# A nanobody against a phage baseplate plug protein

The surface this nanobody covers is made mostly of beta strands, together with the very start of the target's chain and some neighbouring loop residues. It mixes hydrophobic side chains with polar ones such as threonine, serine and glutamine. The target is a phage baseplate plug family protein from Pseudacidovorax.

Target sequence: MIQTIPLLAIANQKLSVTLNGQDVDLAFRQLTTGLYADISLGGKAIAVGTACLDRVKLVRHKYLGLKGDLYFVDTQGKEDPQHTGLGARWTLVYDLEA

Starting nanobody: QVQLVESGGGLVQAGGSLRLSCAASERTFSIDVMGWFRQAPGKEREFVAAIILYIGITDYADSVKGRFTISRDNNKNTISLQMNSLKPEDTAVYYCAALTSRRSSGRVEGTWHWGQGTQVTVSS

A model of the two together, with the target as the first chain:
Amino acid sequence: MIQTIPLLAIANQKLSVTLNGQDVDLAFRQLTTGLYADISLGGKAIAVGTACLDRVKLVRHKYLGLKGDLYFVDTQGKEDPQHTGLGARWTLVYDLEA
Amino acid sequence: QVQLVESGGGLVQAGGSLRLSCAASERTFSIDVMGWFRQAPGKEREFVAAIILYIGITDYADSVKGRFTISRDNNKNTISLQMNSLKPEDTAVYYCAALTSRRSSGRVEGTWHWGQGTQVTVSS
């Protein structure tokens, strides 16, 4: 099962979403060196200051309790996400099989 | 409101093929994912296949991998399901589905929209 998570094209944002029955909080911050993510599951941090790279899993470790994972996809190439293209060029994907 | 219209169901012999199509009647909503679910009599509706419309990433149930192929028409909110090597256990009502997502005040809500279904019957 796959789905997308709509993001705004802004430098800093926070959102909550339910993914496969899991309550997930996401925060994204654009820095000069890249886009970074903080992820919480049920109020517990499971990724902090993680670099967002094209097609690279954000959580990566199943012992943190998240079923599936999240990753960005560049719809126009293989470049890492930037805030100006969030929600369009760079799509955030939840993939239960990841 | 998103309205989904399926077509292409019917009767086919085991080992045969069918192609289902689904068109969304409303494009002003942001449809992120489209896919197919099926329900056999007396069973729960089960996932078959899905595609993220604007990037083309696909997902399949294990029971149909290698036999079914989902595809999209980029400019029409239309998907197809090519079903090959059909088996009697593939007999079901096939529902087109679309996921729309809405973000409001820092919360994302996804809503699934369903078609009326099309019957697929695979005879032995």
């Amino acid at each position: 099962m796959i789905q997308t998570i709509p993001l705004l094209a802004i430098a800093n944002q926070k959102l909550s979403v339910t993914l496969n029955g899991q309550d997930v909080d996401l925060a994204f911050r654009q820095l000069t060196t890249g886009l970074y993510a903080d992820i919480s599951l049920g109020g517990k941090a499971i990724a902090v200051g993680t670099a967002c790279l094209d097609r690279v899993k954000l959580v990566r470790h199943k012992y943190l309790g998240l079923k599936g994972d999240l990753y960005f996809v560049d719809t126009q190439g293989k470049e890492d996400p930037q805030h100006t293209g969030l929600g369009a060029r760079w799509t955030l994907v939840y993939d239960l099989e990841a | 409101q998103v309205q989904l219209v399926e077509s292409g169901g019917g009767l086919v012999q085991a080992g045969g093929s069918l192609r289902l199509s689904c068109a969304a009647s409303e494009r002003t909503f942001s449809i992120d994912v489209m896919g197919w679910f099926r329900q056999a009599p007396g069973k729960e509706r089960e996932f078959v296949a899905a595609i993220i419309l604007y990037i083309g990433i696909t997902d399949y149930a294990d029971s149909v991998k290698g036999r079914f192929t989902i595809s999209r028409d980029n400019n029409k909110n239309t998907i197809s399901l090519q079903m090959n090597s059909l088996k009697p256990e593939d007999t079901a009502v096939y529902y087109c589905a679309a996921l729309t997502s809405r973000r409001s005040s820092g919360r994302v809500e996804g809503t699934w929209h369903w078609g009326q279904g099309t019957q697929v019957t695979v005879s032995s």

Every structure and binding outcome here is predicted by computation, and none is measured. Residues are numbered sequentially along each chain, without an antibody numbering scheme. Each mutation is made in the binder, on the best design so far. We begin with a nanobody that the prediction cannot place reliably on the target.

## CDR3 and the target's early strands

Does changing glycine 110 to tyrosine, in CDR3, damage predicted binding? It doesn't; binding improves greatly. The binder now takes up a defined position, with Tyr110 lying against the target's Gln3, Thr4 and Val17 and hydrogen bonding to the backbone of Thr4. Tyrosine offers a broad ring tipped with a hydroxyl, which plausibly suits a spot with both greasy surface and exposed backbone. This mutant becomes the best design so far.

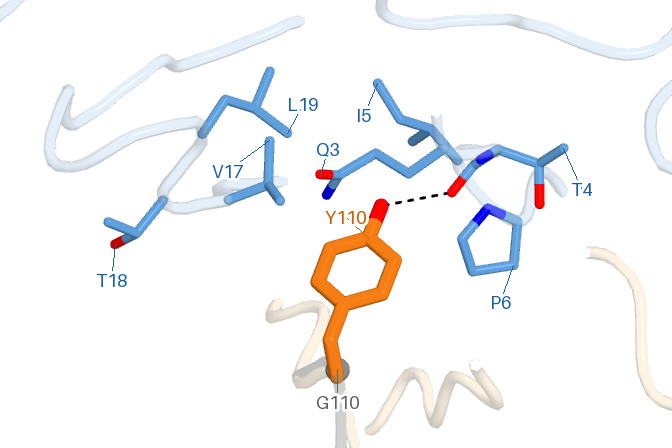
Glycine 110 to tyrosine near the target's Gln3, Thr4 and Val17, with the old side chain in gray, the new in orange and target residues in blue. Each close-up shows one of several predicted models, with close polar atoms joined by dashes; the description keeps to bonds found in a majority of the models.

Does valine 108 to threonine, in the same loop, make the binder bind better? No, predicted binding is far worse. Val108 rests against the target's Pro6 and Val17 while its backbone pairs with that of Ser16; with threonine, no dependable complex emerges. The two side chains have nearly the same shape, so the likely trouble is a hydroxyl replacing a methyl in a hydrophobic spot. Valine stays.

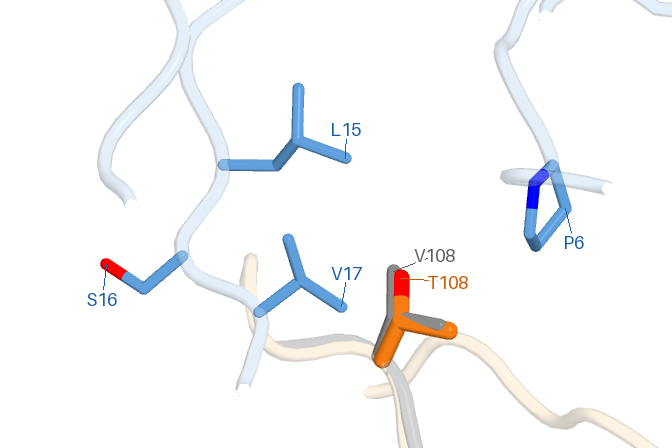
Valine 108 to threonine, with the target's Pro6, Leu15, Ser16 and Val17.

Would arginine 103 to glutamine, also in CDR3, make binding worse or better? Worse, by the prediction. Arg103 stretches along the target's Leu8 and Leu15 and hydrogen bonds to Gln13 and the backbone of Pro6. Glutamine only grazes these residues, and the binder's Tyr110 loses its packing against the target's Thr4. The shorter, neutral side chain probably lacks the reach, so we keep arginine.

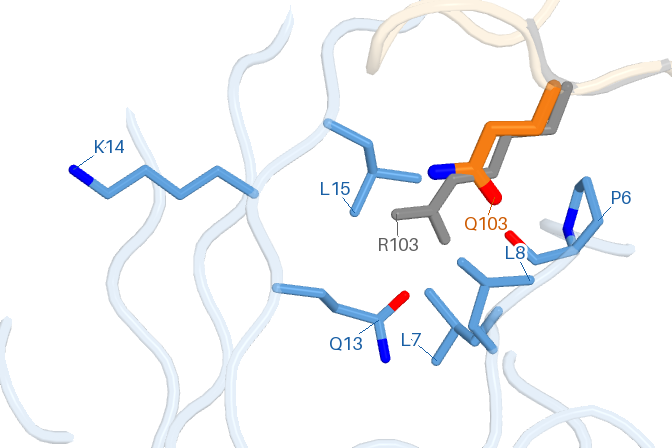
Arginine 103 to glutamine, with the target's Pro6, Leu8, Gln13 and Leu15.

## The loops around the target's Thr4

Does valine 33 to aspartate, in CDR1, harm predicted binding? It does; binding suffers. Val33 only brushes the target's Ile2, Gln3 and Thr4, whereas aspartate settles against Gln3 and hydrogen bonds to the side chain and backbone of Thr4. But the binder's Asp32 gives up its own hydrogen bond and packing with Thr4, and Tyr110 loses its packing there too. The new aspartate seems to compete with its neighbour for the same partner, and it is not kept.

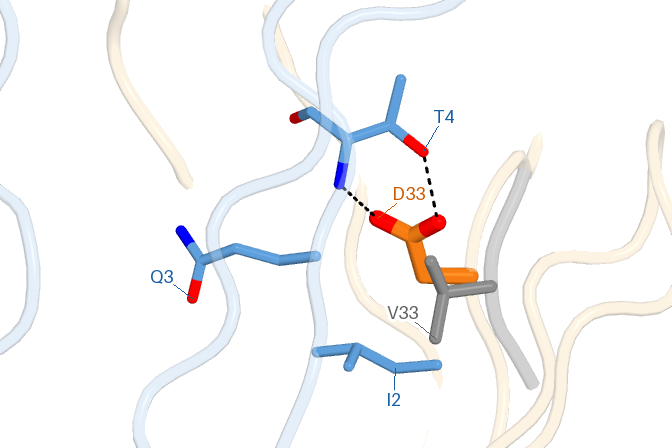
Valine 33 to aspartate, with the target's Ile2, Gln3 and Thr4.

Does isoleucine 52 to leucine, in CDR2, improve binding? No, predicted binding stays about the same. Leucine keeps isoleucine's contacts with the target's Ile2, Thr4 and Val93 and adds Gln3, while the binder's Asp32 and Tyr110 stop pressing against Thr4. An aliphatic side chain of equal size apparently does the same job. With nothing gained, isoleucine remains.

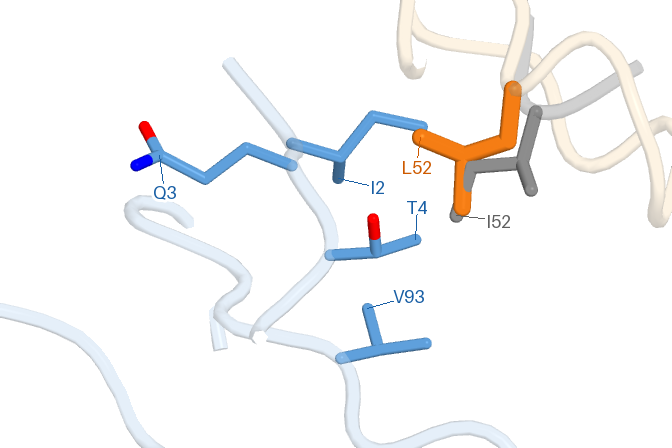
Isoleucine 52 to leucine, with the target's Ile2, Gln3, Thr4 and Val93.

Would tyrosine 110 to arginine weaken or strengthen binding? The prediction is that it weakens it sharply. Tyrosine's contacts with the target's Gln3, Thr4 and Val17 give way to a complex too uncertain to interpret. Arginine is long and can donate hydrogen bonds, but a flexible, charged side chain is probably a poor substitute for a flat ring beside Val17. We keep tyrosine.

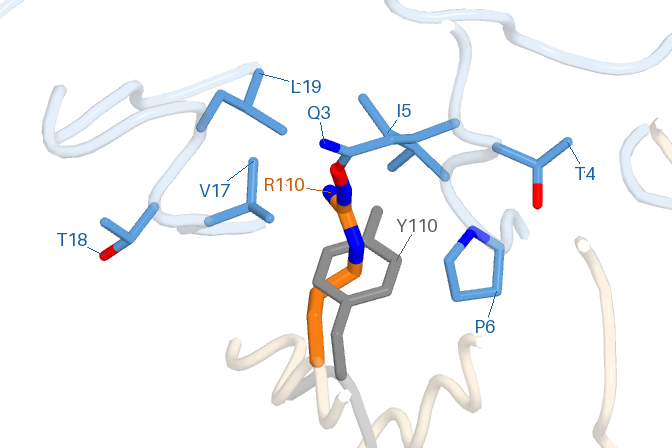
Tyrosine 110 to arginine, with the target's Gln3, Thr4 and Val17.

Does isoleucine 52 to phenylalanine damage predicted binding? It does, severely. Isoleucine fits against the target's Ile2, Thr4 and Val93, but with phenylalanine the binder has no settled placement. Since leucine is tolerated, this site seems to accept a medium hydrophobic side chain while lacking room for a rigid ring. The mutant is set aside.

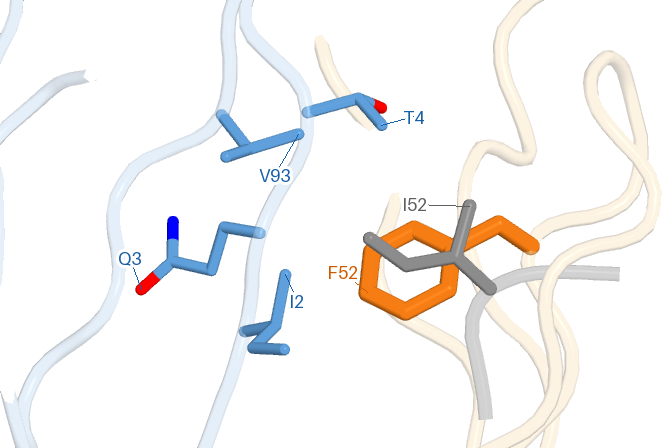
Isoleucine 52 to phenylalanine, with the target's Ile2, Thr4 and Val93.

## CDR2 and the target's Gly87 loop

Does tyrosine 54 to lysine, in CDR2, make the binder bind better? Yes, predicted binding goes up. Tyr54 has no consistent partner on the target, whereas lysine hydrogen bonds to Thr91 and to the backbone of Gly87 and Ala88. The binder's Asp32 also gains a hydrogen bond to the backbone of the target's Thr4. A flexible chain ending in an amino group is well suited to reaching backbone carbonyls, which may explain the gain. The best design so far now carries Lys54 and Tyr110.

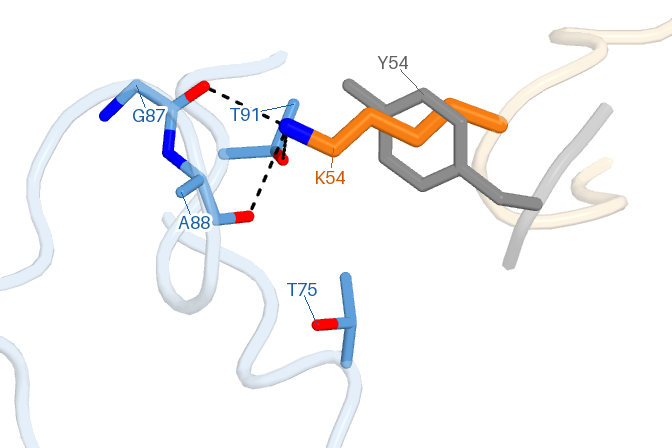
Tyrosine 54 to lysine, with the target's Gly87, Ala88 and Thr91.

## CDR3 along the target's Gln3, Ser16 and Val17

Would tyrosine 110 to alanine make this design worse or better? Far worse, as modelled. Tyr110 here covers the target's Gln3 and Val17 and bonds to the backbone of Thr4; alanine manages only a glancing contact with Gln3. The binder's Asp32 also loses its bond to that backbone. A methyl group seems too short to span the site, so tyrosine stays.

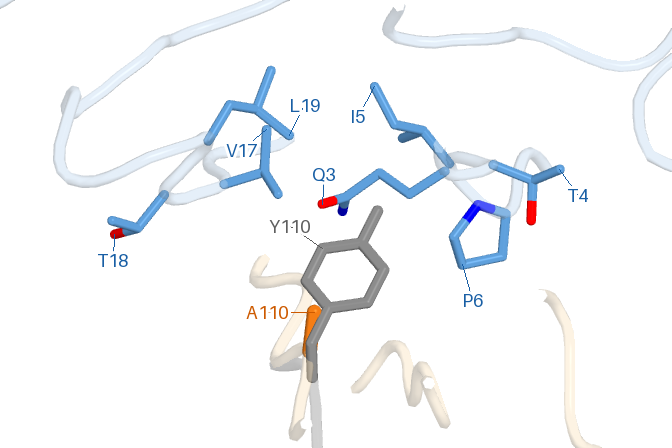
Tyrosine 110 to alanine, with the target's Gln3, Thr4 and Val17.

Does valine 108 to tyrosine hurt predicted binding? It does; binding declines. Tyrosine retains valine's contacts with the target's Pro6, Ser16 and Val17, and adds packing with Leu15 and backbone pairing with Thr18. The binder's Arg107 gains contacts with the target's Val17 and Asp23, and a salt bridge with Asp25.

So where is the cost? The binder's Ile55 leaves the target's Val73, Ser101 leaves Pro6, and Arg103 loses its bond to the Pro6 backbone. The larger side chain may shift the binder, making new contacts at the expense of better ones. Compact, nonpolar valine is retained.

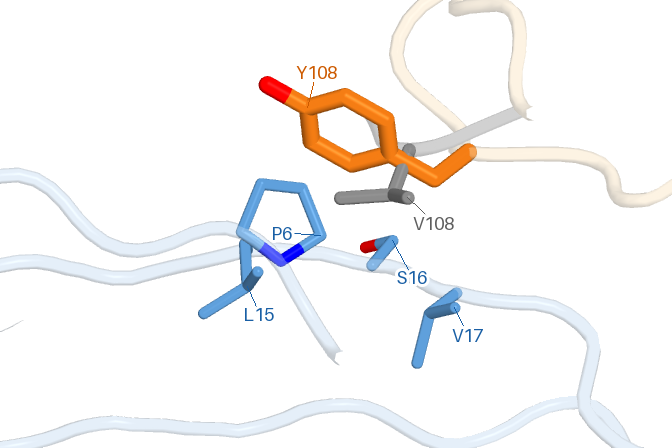
Valine 108 to tyrosine, with the target's Pro6, Leu15, Ser16 and Val17.

Does returning tyrosine 110 to glycine improve binding, now that Lys54 is present? No, predicted binding falls steeply. Glycine makes no lasting contact where tyrosine meets the target's Gln3, Thr4 and Val17. Lys54 evidently cannot make up for the missing side chain, and the reversal is dropped.

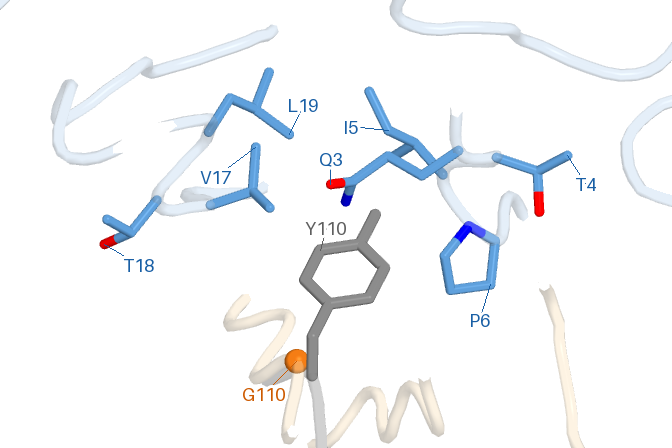
Tyrosine 110 to glycine, with the target's Gln3, Thr4 and Val17.

Would glycine 106 to tyrosine, in CDR3, make binding worse or better? Neither, in the prediction. The backbone at 106 still pairs with the backbone of the target's Ser16, though it loses its bond to that serine's side chain, and the binder's Arg103 gains packing against the target's Pro6. The ring finds no partner of its own, suggesting that this position works through its backbone. Glycine stays.

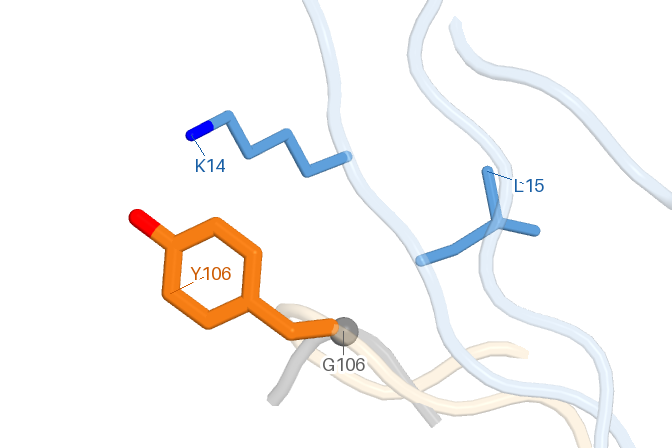
Glycine 106 to tyrosine, with the target's Lys14 and Leu15.

Does tyrosine 110 to leucine damage predicted binding? It does, heavily. Leucine still reaches the target's Val17, but loses Gln3 and the bond to the Thr4 backbone, and the binder's Asp32 lets go of Thr4 altogether. New contacts from the binder's Phe37 to the target's Met1, and from Val108 to Leu15, do not compensate. Hydrophobic bulk alone appears insufficient, although these mutants do not separate the value of tyrosine's ring from that of its hydroxyl. Tyr110 is kept.

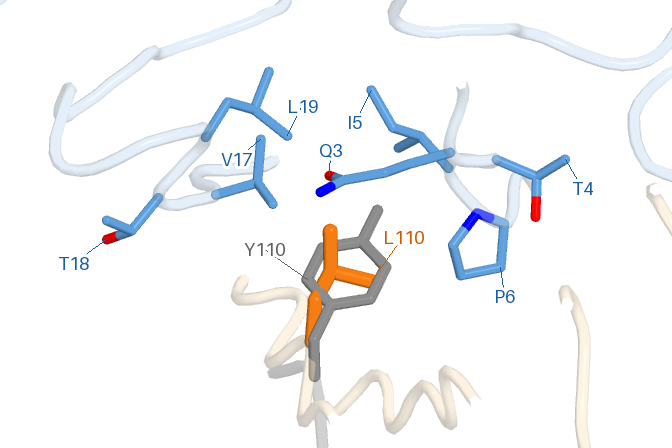
Tyrosine 110 to leucine, with the target's Gln3, Thr4 and Val17.

Does leucine 99 to alanine, near the start of CDR3, help binding? No, predicted binding is much worse. Leu99 leans against the target's Gln3, and alanine no longer holds any contact with the target. That is a large penalty for a modest contact, so leucine may also support the shape of the loop, though the contacts cannot show this. Leucine remains.

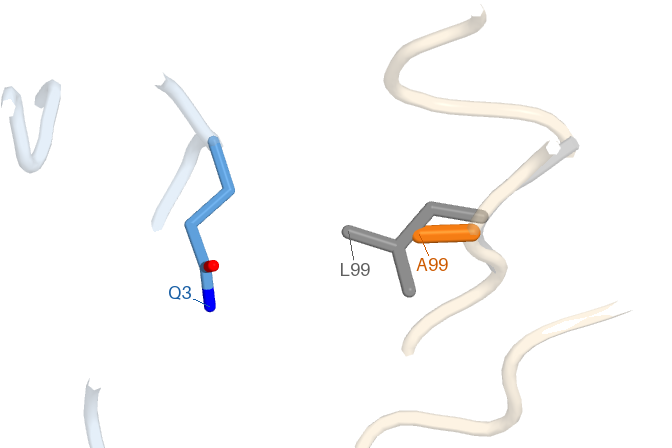
Leucine 99 to alanine, with the target's Gln3.

## The target's N-terminal stretch, from Met1 to Pro6

Would aspartate 59 to serine, in CDR2, make binding worse or better? Worse, the prediction says. Asp59 hydrogen bonds to the backbone of the target's Met1 and touches Ile2, while sitting near the like charge of Asp95. Serine removes that repulsion, keeps both contacts and adds packing with Met1. Yet the binder's Asp32, Lys54 and Arg103 lose their bonds to the target's backbone at Thr4, Gly87 and Pro6, respectively. The local contacts do not explain this, though aspartate may hold the chain's end more firmly. We keep it.

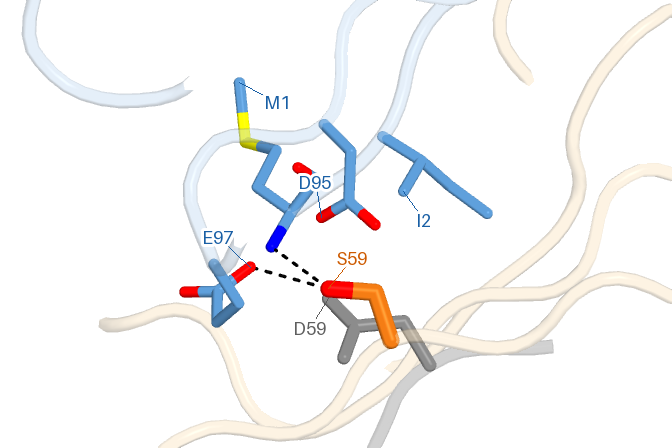
Aspartate 59 to serine, with the target's Met1, Ile2 and Asp95.

Does aspartate 59 to glycine harm predicted binding? It does, drastically. In place of aspartate's hold on the target's Met1 and Ile2, there is no trustworthy binding arrangement at all. Glycine has no side chain to make the hydrogen bond and may also loosen the binder's backbone, either of which would fit its faring worse than serine. Aspartate stays.

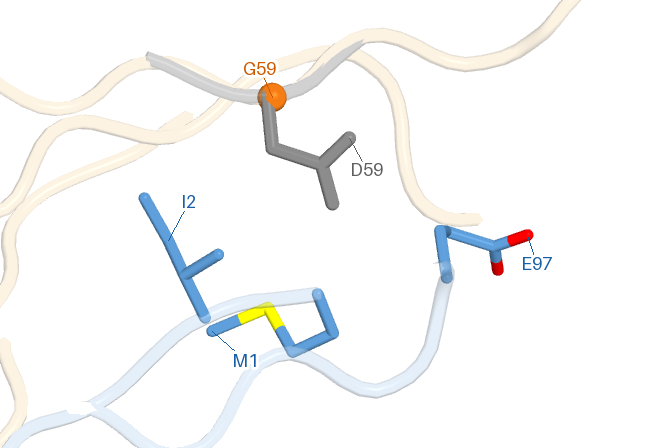
Aspartate 59 to glycine, laid onto the earlier design's pose, with the target's Met1 and Ile2.

Does serine 101 to tyrosine, in CDR3, make the binder bind better? Yes, predicted binding improves. Both side chains sit against the target's Pro6, and the binder's Ile55 loses its contact with the target's Val73, so the contacts alone do not account for the gain. Aromatic rings often stack well on proline, and tyrosine may simply cover it more fully. This mutation is carried forward.

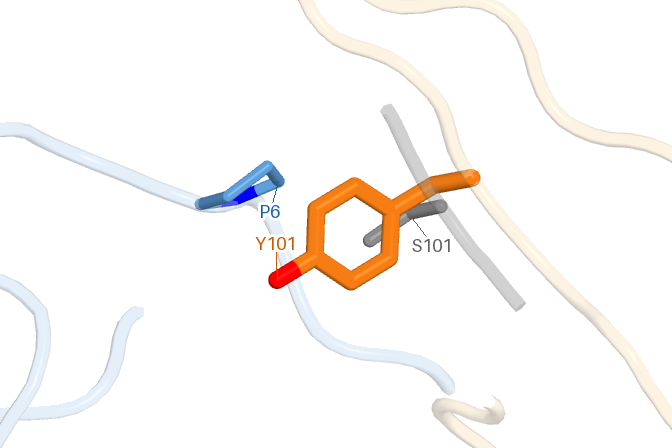
Serine 101 to tyrosine, with the target's Pro6.

## The whole interface

The best design overall combines glycine 110 to tyrosine, tyrosine 54 to lysine and serine 101 to tyrosine. Its modelled interface is well defined, and it is predicted to bind far better than the starting nanobody.

Final nanobody: QVQLVESGGGLVQAGGSLRLSCAASERTFSIDVMGWFRQAPGKEREFVAAIILKIGITDYADSVKGRFTISRDNNKNTISLQMNSLKPEDTAVYYCAALTYRRSSGRVEYTWHWGQGTQVTVSS

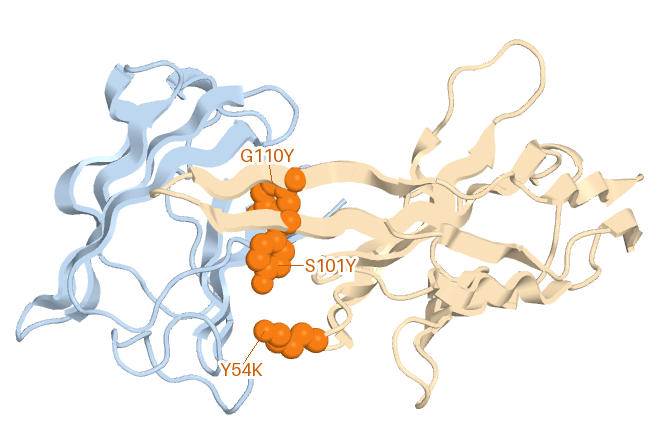
The final complex, with the target in pale blue, the binder in pale orange and the side chains that differ from the start as orange spheres.

What, then, does this target want? The predictions favor a binder that grips its N-terminal stretch and the strand carrying Ser16 and Val17. Above all they favor tyrosine at binder position 110, covering the target's Gln3 and Val17 while bonding to the Thr4 backbone. They also favor compact, nonpolar valine at 108, leucine at 99 against the target's Gln3, and tyrosine at 101 and long-reaching arginine at 103 beside its Pro6. Position 106 pairs through its backbone and accepts glycine or tyrosine.

Beyond CDR3, they favor Asp32 bonding to the target's Thr4, isoleucine or leucine at 52, and Asp59 at the target's Met1, despite the like charge nearby. Lysine is preferred to tyrosine at 54, although its hydrogen bonds are not among the final model's steady contacts. The binder's Phe47 and Trp112 lie against the target's Met1, and Ile55 and Ile57 add packing, but these positions are untested.

The predictions argue against small, aliphatic or charged replacements at 110, a polar or bulky side chain at 108, a large ring at 52, aspartate at 33, and shortening the side chains at 59, 99 or 103. A mutation that adds contacts of its own can still lower predicted binding when contacts elsewhere give way.